# Side-chain substitutions in a minibinder against a Clostridium botulinum sigma factor

The target was a sigma-70 family RNA polymerase sigma factor from Clostridium botulinum, possibly a single domain of the protein. Its binding site was largely helical, with nonpolar side chains lying among acidic and other polar groups.

Target sequence: MNYKDIENLVIEAKRGDDEALLKLMVQFKPFIFKTANSFNIKNYDTFDLVQIGYIALINAVDKYKVGSNSFSSYVYTTIKNCMKCTARNNKKHKNILSINSTINECESL

The starting design was a 64-residue minibinder that met this site with two helices.

Starting sequence: MEFSEDEYFALYLRLLREALAEMSESEAGGPGSRRRRRRRRRRSLVRILERVGAMIREIMRADA

In silico complex, binder last:
């Protein structure tokens, strides 16, 4: 699937097309699972990080500016950063962290 | 019973499709800006993803 095809799915997902969103989730499954498996974070298993990755994808669809950089490049960076931020926050003995709060913090970096 | 990545994802998508269908049925058409409705939908999607993830963990725990 090329970058134009992916951008068209993002446009439709922004409009509330659930099937377009689900196709995006299928498209990024290999990357999200592979990236989640590359981290060793105490008390987080692969499925915890996959969840973080998919919430990051939802937020990326919402924030992506159509016609800018490729969506894939944007979301790859966003997902990696969110998982890295989870590792960083876990080390600081913070209060209980919500997945959505962690993703928002990583997006502001 | 531990799930493979493919089994996890298949169940995740199935539960997500069901939750999305319920969300679409419960959305009443009312006045409001498109930006406000999109923001509400995004927050609902995040909550659905969190709920589906929690449901699968309970299934995995119950099968263990």
């Amino acid at each position: 699937m090329n970058y134009k095809d992916i951008e068209n799915l993002v446009i439709e997902a922004k409009r509330g097309d659930d099937e377009a969103l689900l196709k995006l989730m299928v498209q990024f499954k290999p990357f999200i699972f592979k990236t989640a498996n590359s981290f060793n974070i105490k008390n987080y298993d692969t499925f915890d990080l996959v969840q973080i990755g998919y919430i990051a994808l939802i937020n990326a669809v919402d924030k992506y500016k159509v016609g800018s950089n490729s969506f894939s490049s944007y979301v790859y960076t966003t997902i990696k950063n969110c998982m890295k931020c989870t590792a960083r926050n876990n080390k600081k003995h913070k209060n209980i962290l919500s997945i959505n709060s962690t993703i928002n913090e990583c997006e502001s970096l | 019973m531990e799930f493979s990545e493919d089994e996890y994802f298949a169940l995740y998508l199935r539960l997500l499709r069901e939750a999305l269908a319920e969300m679409s049925e419960s959305e009443a058409g009312g006045p409001g800006s498109r930006r406000r409705r999109r923001r509400r939908r995004r927050r609902s999607l995040v909550r659905i993803l969190e709920r589906v993830g929690a449901m699968i963990r309970e299934i995995m725990r119950a099968d263990a």

All structures and outcomes described here were computed, and none was measured. Each variant carried substitutions in the binder and was compared with the incumbent, the best design up to that point.

## Glutamate 50 to tyrosine

Changing glutamate 50 to tyrosine gave a variant that scored level with the incumbent. On the second helix, the glutamate had only grazed the target's Gln51, Ile55, Ile99 and Asn100. The ring packed against Ile55, but this nonpolar contact brought no evident benefit and was not retained.

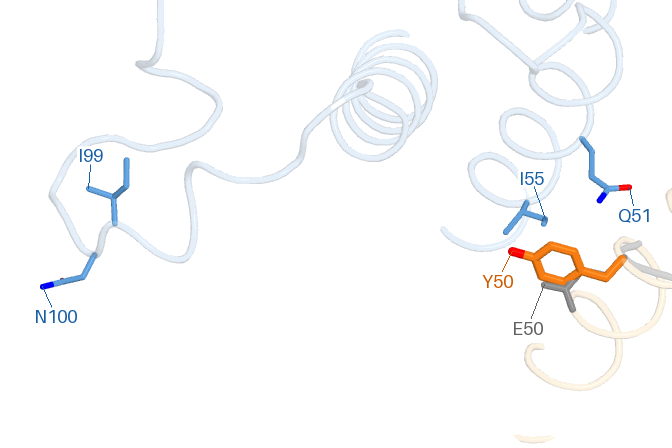
Glutamate 50 to tyrosine near target Gln51, Ile55, Ile99 and Asn100, with the old side chain gray, the new one orange and target residues blue. Here and below, any dashes link polar atoms that lie close in one sampled model; the text follows the consensus of the predictions, so the two can differ.

## Arginine 57 to lysine

Substituting arginine 57 to lysine left the score about the same. This second-helix arginine formed a salt bridge with target Asp48, while lysine, also positive, paired with both Asp45 and Asp48. Either base appeared to suit the acidic patch, and arginine stayed.

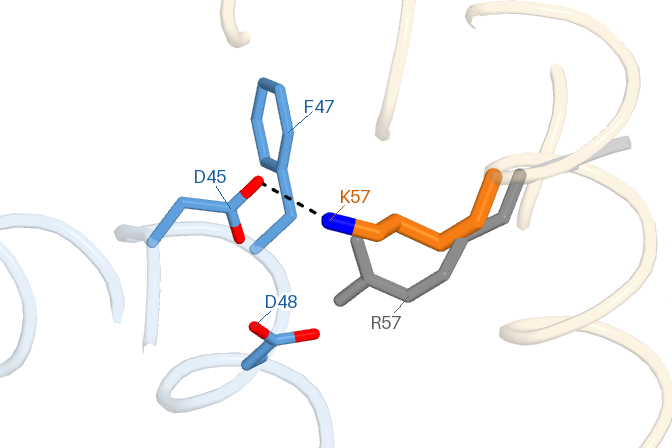
Arginine 57 to lysine beside target Asp45, Phe47 and Asp48.

## Aspartate 6 to serine

The aspartate 6 to serine variant scored alongside the incumbent, which remained in place. Early in the first helix, the aspartate made a salt bridge with target Lys29, whereas the neutral serine made no lasting contact. The ion pair therefore seemed dispensable.

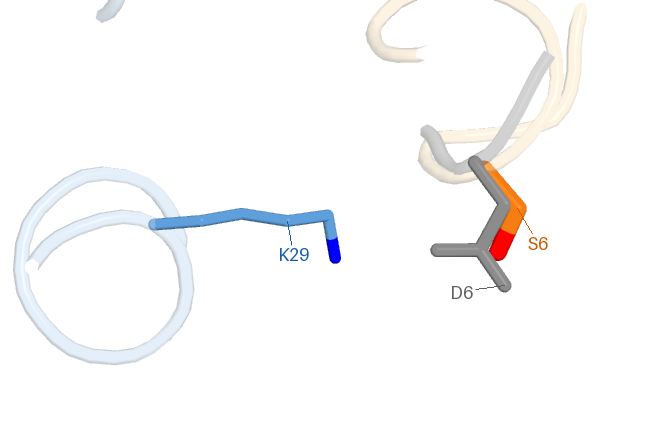
Aspartate 6 to serine beside target Lys29.

## Glutamate 5 to aspartate and arginine 57 to tyrosine

Together, glutamate 5 to aspartate and arginine 57 to tyrosine made no appreciable difference, and neither was kept. The shorter first-helix acid still packed on target Phe33 and hydrogen-bonded to Asn37. Tyrosine gave up the salt bridge to target Asp48 without replacing it, suggesting that this pairing was also optional.

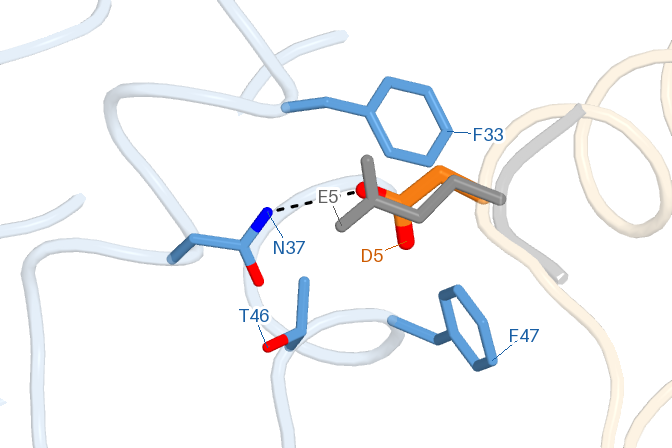
Glutamate 5 to aspartate among target Phe33, Asn37, Thr46 and Phe47.

## Aspartate 6 to proline and leucine 20 to arginine

With aspartate 6 to proline and leucine 20 to arginine, the variant scored far below the incumbent and could not be placed reliably on the target. Beyond removing the bridge to target Lys29, proline may have disturbed the first helix. Arginine put a charge where leucine had packed on target Asp18 and Leu22. Either could have been responsible.

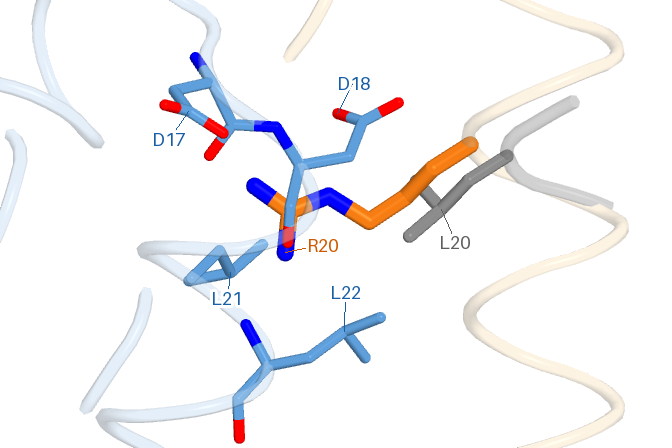
Leucine 20 to arginine, laid onto the incumbent's pose, near target Asp17, Asp18, Leu21 and Leu22.

## Phenylalanine 9 to arginine

On its own, phenylalanine 9 to arginine scored far below the incumbent, leaving the binding geometry uncertain. The first-helix ring had rested among the target's Val26, Lys29, Phe33 and Tyr54. A long cation was probably ill suited to this mostly nonpolar hollow, which already had a lysine beside it.

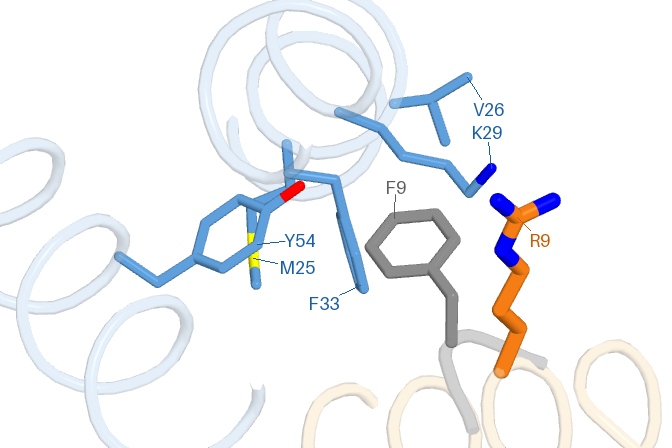
Phenylalanine 9 to arginine, laid onto the incumbent's pose, among target Met25, Val26, Lys29, Phe33 and Tyr54.

## Aspartate 6 to leucine and valine 46 to leucine

Combining aspartate 6 to leucine with valine 46 to leucine put the score far below the incumbent's, with no dependable model of the complex. Valine, on the second helix, had packed against target Ile55, where leucine may have been too long. Losing the bridge to target Lys29 had been harmless with serine, but a hydrophobic residue at position 6 could have had its own cost.

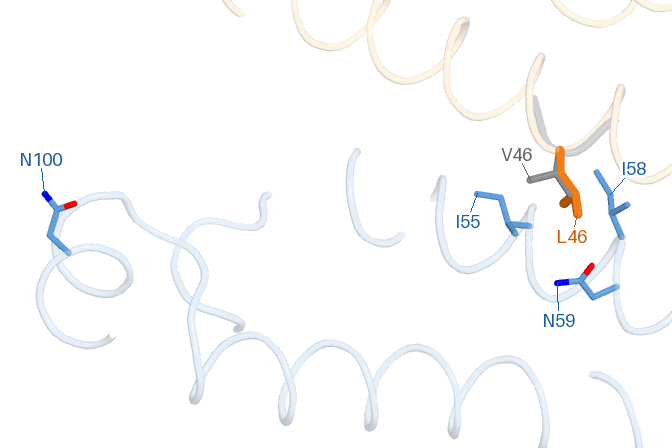
Valine 46 to leucine near target Ile55, Ile58, Asn59 and Asn100.

## Phenylalanine 9 to tryptophan and arginine 41 to isoleucine

The variant carrying phenylalanine 9 to tryptophan and arginine 41 to isoleucine scored below the incumbent. Tryptophan kept the old ring's partners and also reached target Met25, while binder Tyr12 lost its packing there. On the second helix, isoleucine could reproduce neither arginine's hydrogen bond to the target's Gly16 backbone nor its salt bridge to Asp18. Binder Ser24 also lost its hydrogen bond to that aspartate. Crowding, lost polar contacts or both may have been to blame.

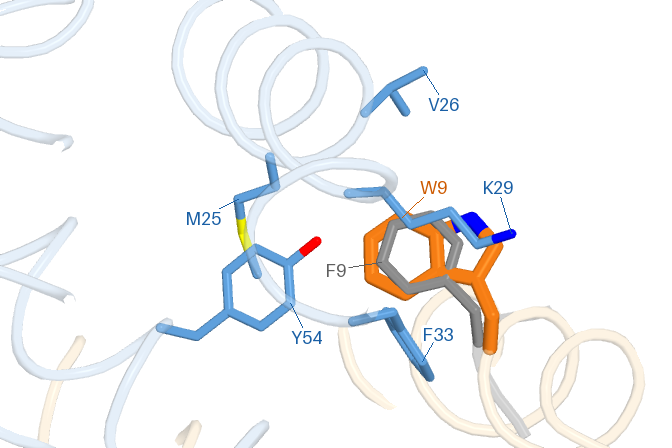
Phenylalanine 9 to tryptophan among target Met25, Val26, Lys29, Phe33 and Tyr54.

## Serine 24 to arginine and arginine 42 to asparagine

Serine 24 to arginine, paired with arginine 42 to asparagine, scored on a par with the incumbent and was set aside. On the first helix, a hydrogen bond to target Asp18 became a salt bridge. On the second, asparagine preserved the hydrogen bond to target Asn59 and packing on Asp62, but lost the ion pair with the latter. The effects may have canceled, or both been small.

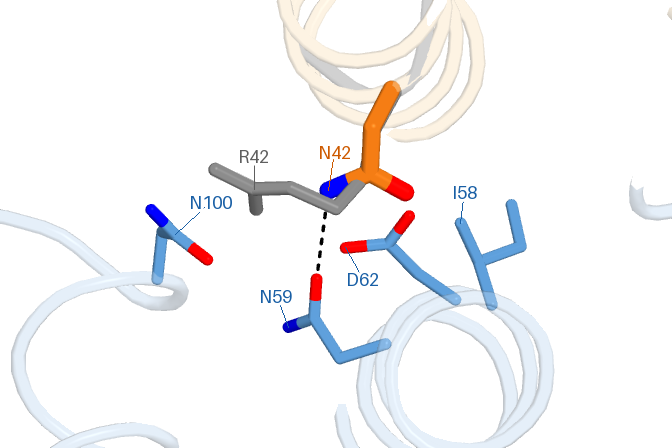
Arginine 42 to asparagine near target Ile58, Asn59, Asp62 and Asn100.

## Arginine 42 to lysine

The score hardly moved for arginine 42 to lysine, and the incumbent stood. Lysine hydrogen-bonded to target Asn59 and lay against both it and Asp62, without arginine's salt bridge. This again implied that the ion pair contributed little.

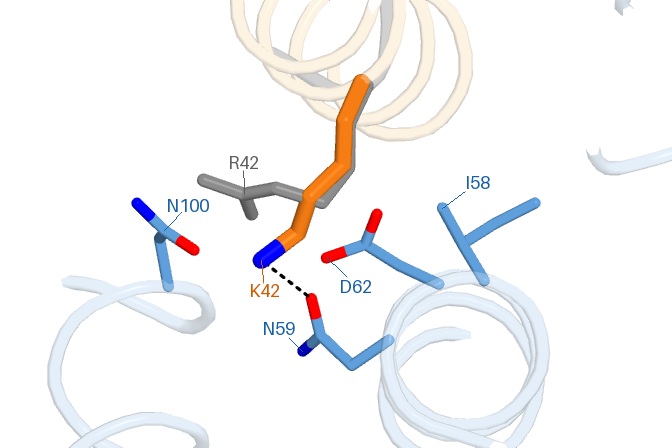
Arginine 42 to lysine near target Ile58, Asn59, Asp62 and Asn100.

## Tyrosine 8 to valine

Tyrosine 8 to valine scored neither above nor below the incumbent and was not adopted. The smaller first-helix residue still packed on target Phe47. Binder Tyr12 and Ile56 joined it there and Tyr12 gained target Tyr54, while binder Leu16 lost target Leu22. Neighboring side chains seemingly compensated for the missing ring.

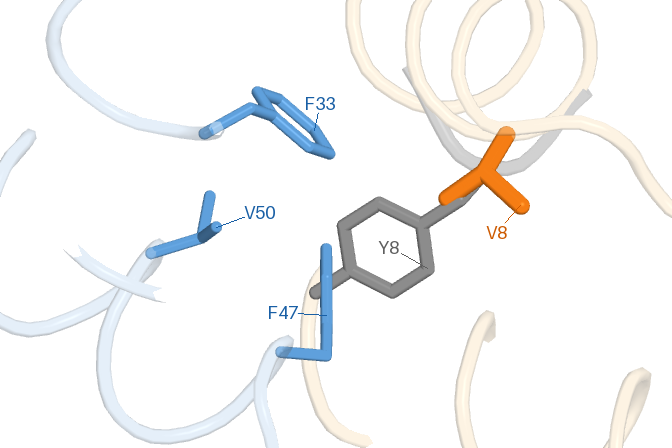
Tyrosine 8 to valine near target Phe33, Phe47 and Val50.

## Arginine 42 to threonine

The arginine 42 to threonine variant scored above the incumbent and replaced it. Threonine packed on target Asp62 and hydrogen-bonded to it, giving up the salt bridge and the bond to Asn59. A compact polar residue may have fitted better than a flexible cation, although the asparagine variant had shown no such gain. The improvement came despite binder Arg38 now lying near the like charge of target Lys14.

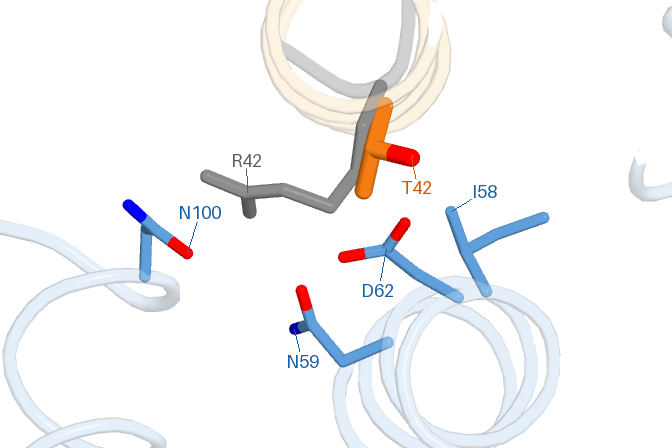
Arginine 42 to threonine near target Ile58, Asn59, Asp62 and Asn100.

## Glutamate 5 to methionine and leucine 13 to arginine

Glutamate 5 to methionine with leucine 13 to arginine, both on the first helix, scored below the new incumbent. Methionine extended the packing from target Phe33 to Thr46 and Phe47 but could not maintain the hydrogen bond to Asn37. Leucine had lightly touched target Leu22, Met25 and Val26, and arginine brought a charge to that nonpolar edge. Either was a plausible cost.

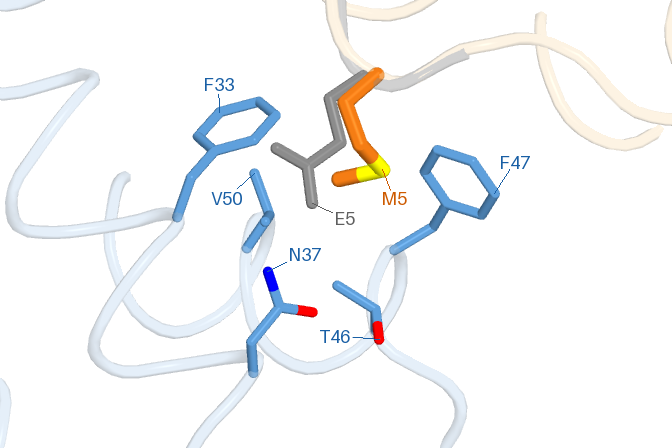
Glutamate 5 to methionine among target Phe33, Asn37, Thr46, Phe47 and Val50.

## Leucine 16 to isoleucine and leucine 20 to aspartate

A variant with leucine 16 to isoleucine and leucine 20 to aspartate also came in below the incumbent. The beta-branched isoleucine only brushed target Leu22 and Met25, where leucine had packed. One turn along the first helix, aspartate lost target Leu22 and sat near Asp18, probably repelling it. Binder Phe9 and Leu13 gained target Met25, but binder Tyr12 lost its packing on target Gln51.

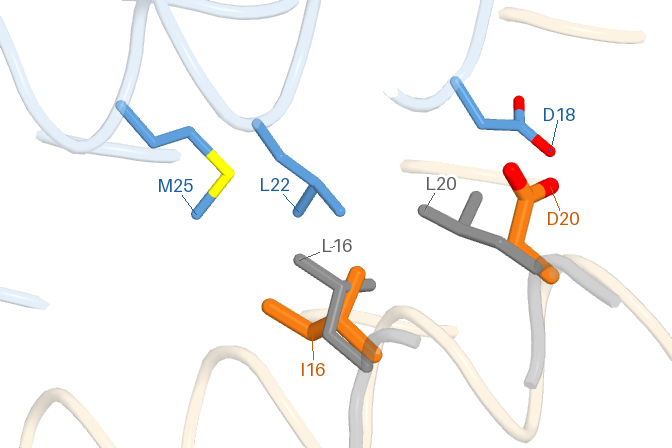
Leucine 16 to isoleucine and leucine 20 to aspartate beside target Asp18, Leu22 and Met25.

## Phenylalanine 9 to alanine and threonine 42 to histidine

Phenylalanine 9 to alanine together with threonine 42 to histidine scored above the incumbent, and both substitutions were carried forward. Alanine retained only target Lys29 among the ring's partners, while binder Leu13 settled against target Met25. Histidine spread across target Ile58, Asn59 and Asp62, moving the hydrogen bond from Asp62 back to Asn59. Its broader packing may have helped, as may reduced bulk at position 9, but neither was tested alone.

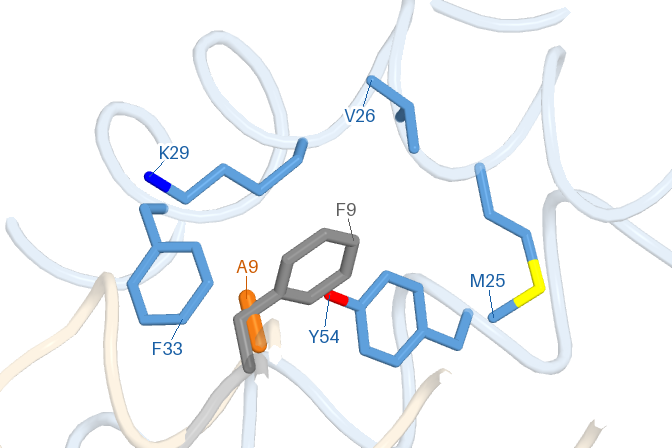
Phenylalanine 9 to alanine among target Met25, Val26, Lys29, Phe33 and Tyr54.

## Tyrosine 8 to phenylalanine and alanine 54 to arginine

Introducing tyrosine 8 to phenylalanine and alanine 54 to arginine dropped the score below the incumbent's. Phenylalanine kept target Phe47 and added Val50, while neither residue at second-helix position 54 engaged the target steadily. Binder Ala9 gained target Phe33, and binder Arg38 bonded to the backbone of target Asp62. The contacts did not explain the decline.

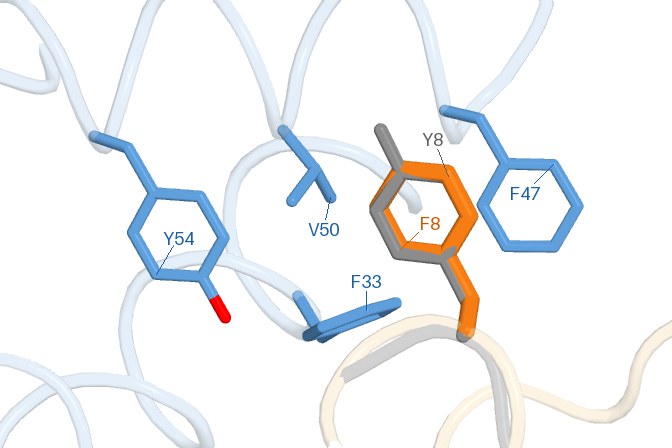
Tyrosine 8 to phenylalanine near target Phe33, Phe47, Val50 and Tyr54.

## Alanine 10 to aspartate and serine 24 to arginine

Alanine 10 to aspartate plus serine 24 to arginine roughly matched the incumbent's score and did not displace it. First-helix position 10 had no steady target partner before or after. Where serine now barely reached target Asp18, arginine formed a salt bridge and also bonded to the Gly16 backbone. Binder Ala9 gained target Phe33. Once more, added charge pairing brought no net benefit.

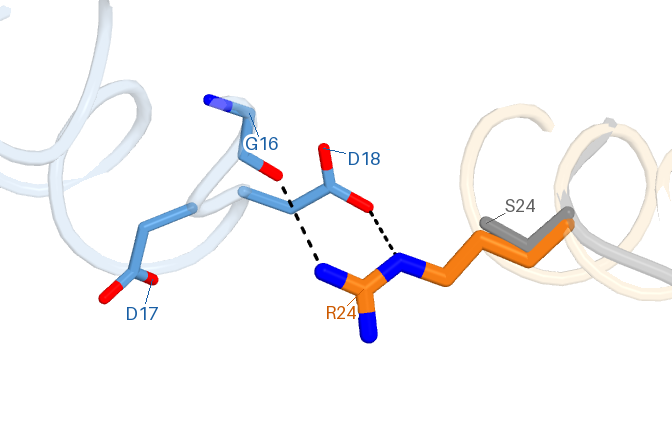
Serine 24 to arginine beside target Gly16, Asp17 and Asp18.

## Leucine 45 to isoleucine and arginine 57 to valine

With leucine 45 to isoleucine and arginine 57 to valine, the score fell far below the incumbent's and no credible binding arrangement emerged. Leucine had packed on target Leu21 and Ile58, and arginine had paired with target Asp45 and Asp48. Since the earlier tyrosine variant had tolerated losing that charge, the altered shape at position 45 was the likelier cause, though two beta-branched residues might also have weakened the second helix.

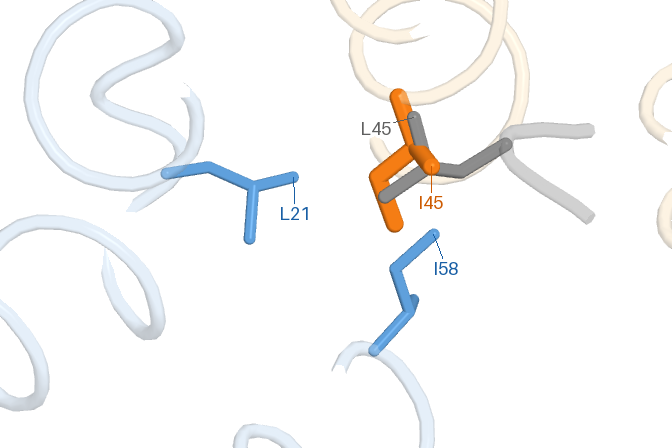
Leucine 45 to isoleucine beside target Leu21 and Ile58.

## What the predictions favored

The best design differed from the start by phenylalanine 9 to alanine and arginine 42 to histidine. It scored far above the starting design, with a confidently predicted interface.

Final sequence: MEFSEDEYAALYLRLLREALAEMSESEAGGPGSRRRRRRRRHRSLVRILERVGAMIREIMRADA

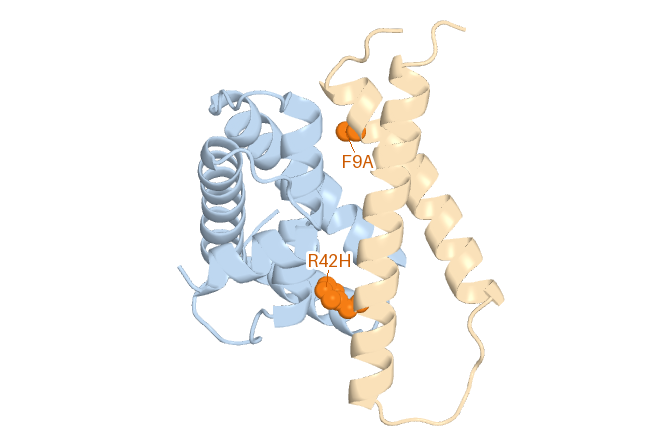
The final complex, with the target pale blue, the binder pale orange and side chains differing from the start as orange spheres.

The predictions favored a nonpolar core of binder leucines: Leu13 and Leu16 over target Met25, Leu45 against target Leu21 and Ile58, and Leu49 against target Tyr54, Ile55 and Ile58. Binder Tyr12 added packing and a hydrogen bond to target Gln51, while binder Phe3, Tyr8 and Met60 covered target Phe47. Binder position 42 did best with threonine or, alongside alanine at position 9, histidine, both able to pack and hydrogen-bond near target Asn59 and Asp62.

Salt bridges from binder positions 6, 24, 42 and 57 appeared optional. The predictions argued most directly against arginine at binder position 9. Less certainly, because the substitutions came in pairs, they disfavored tryptophan there, proline or leucine at 6, charges at 13 and 20, isoleucine at 16 and 45, leucine at 46, and loss of the polar side chains at 5 and 41.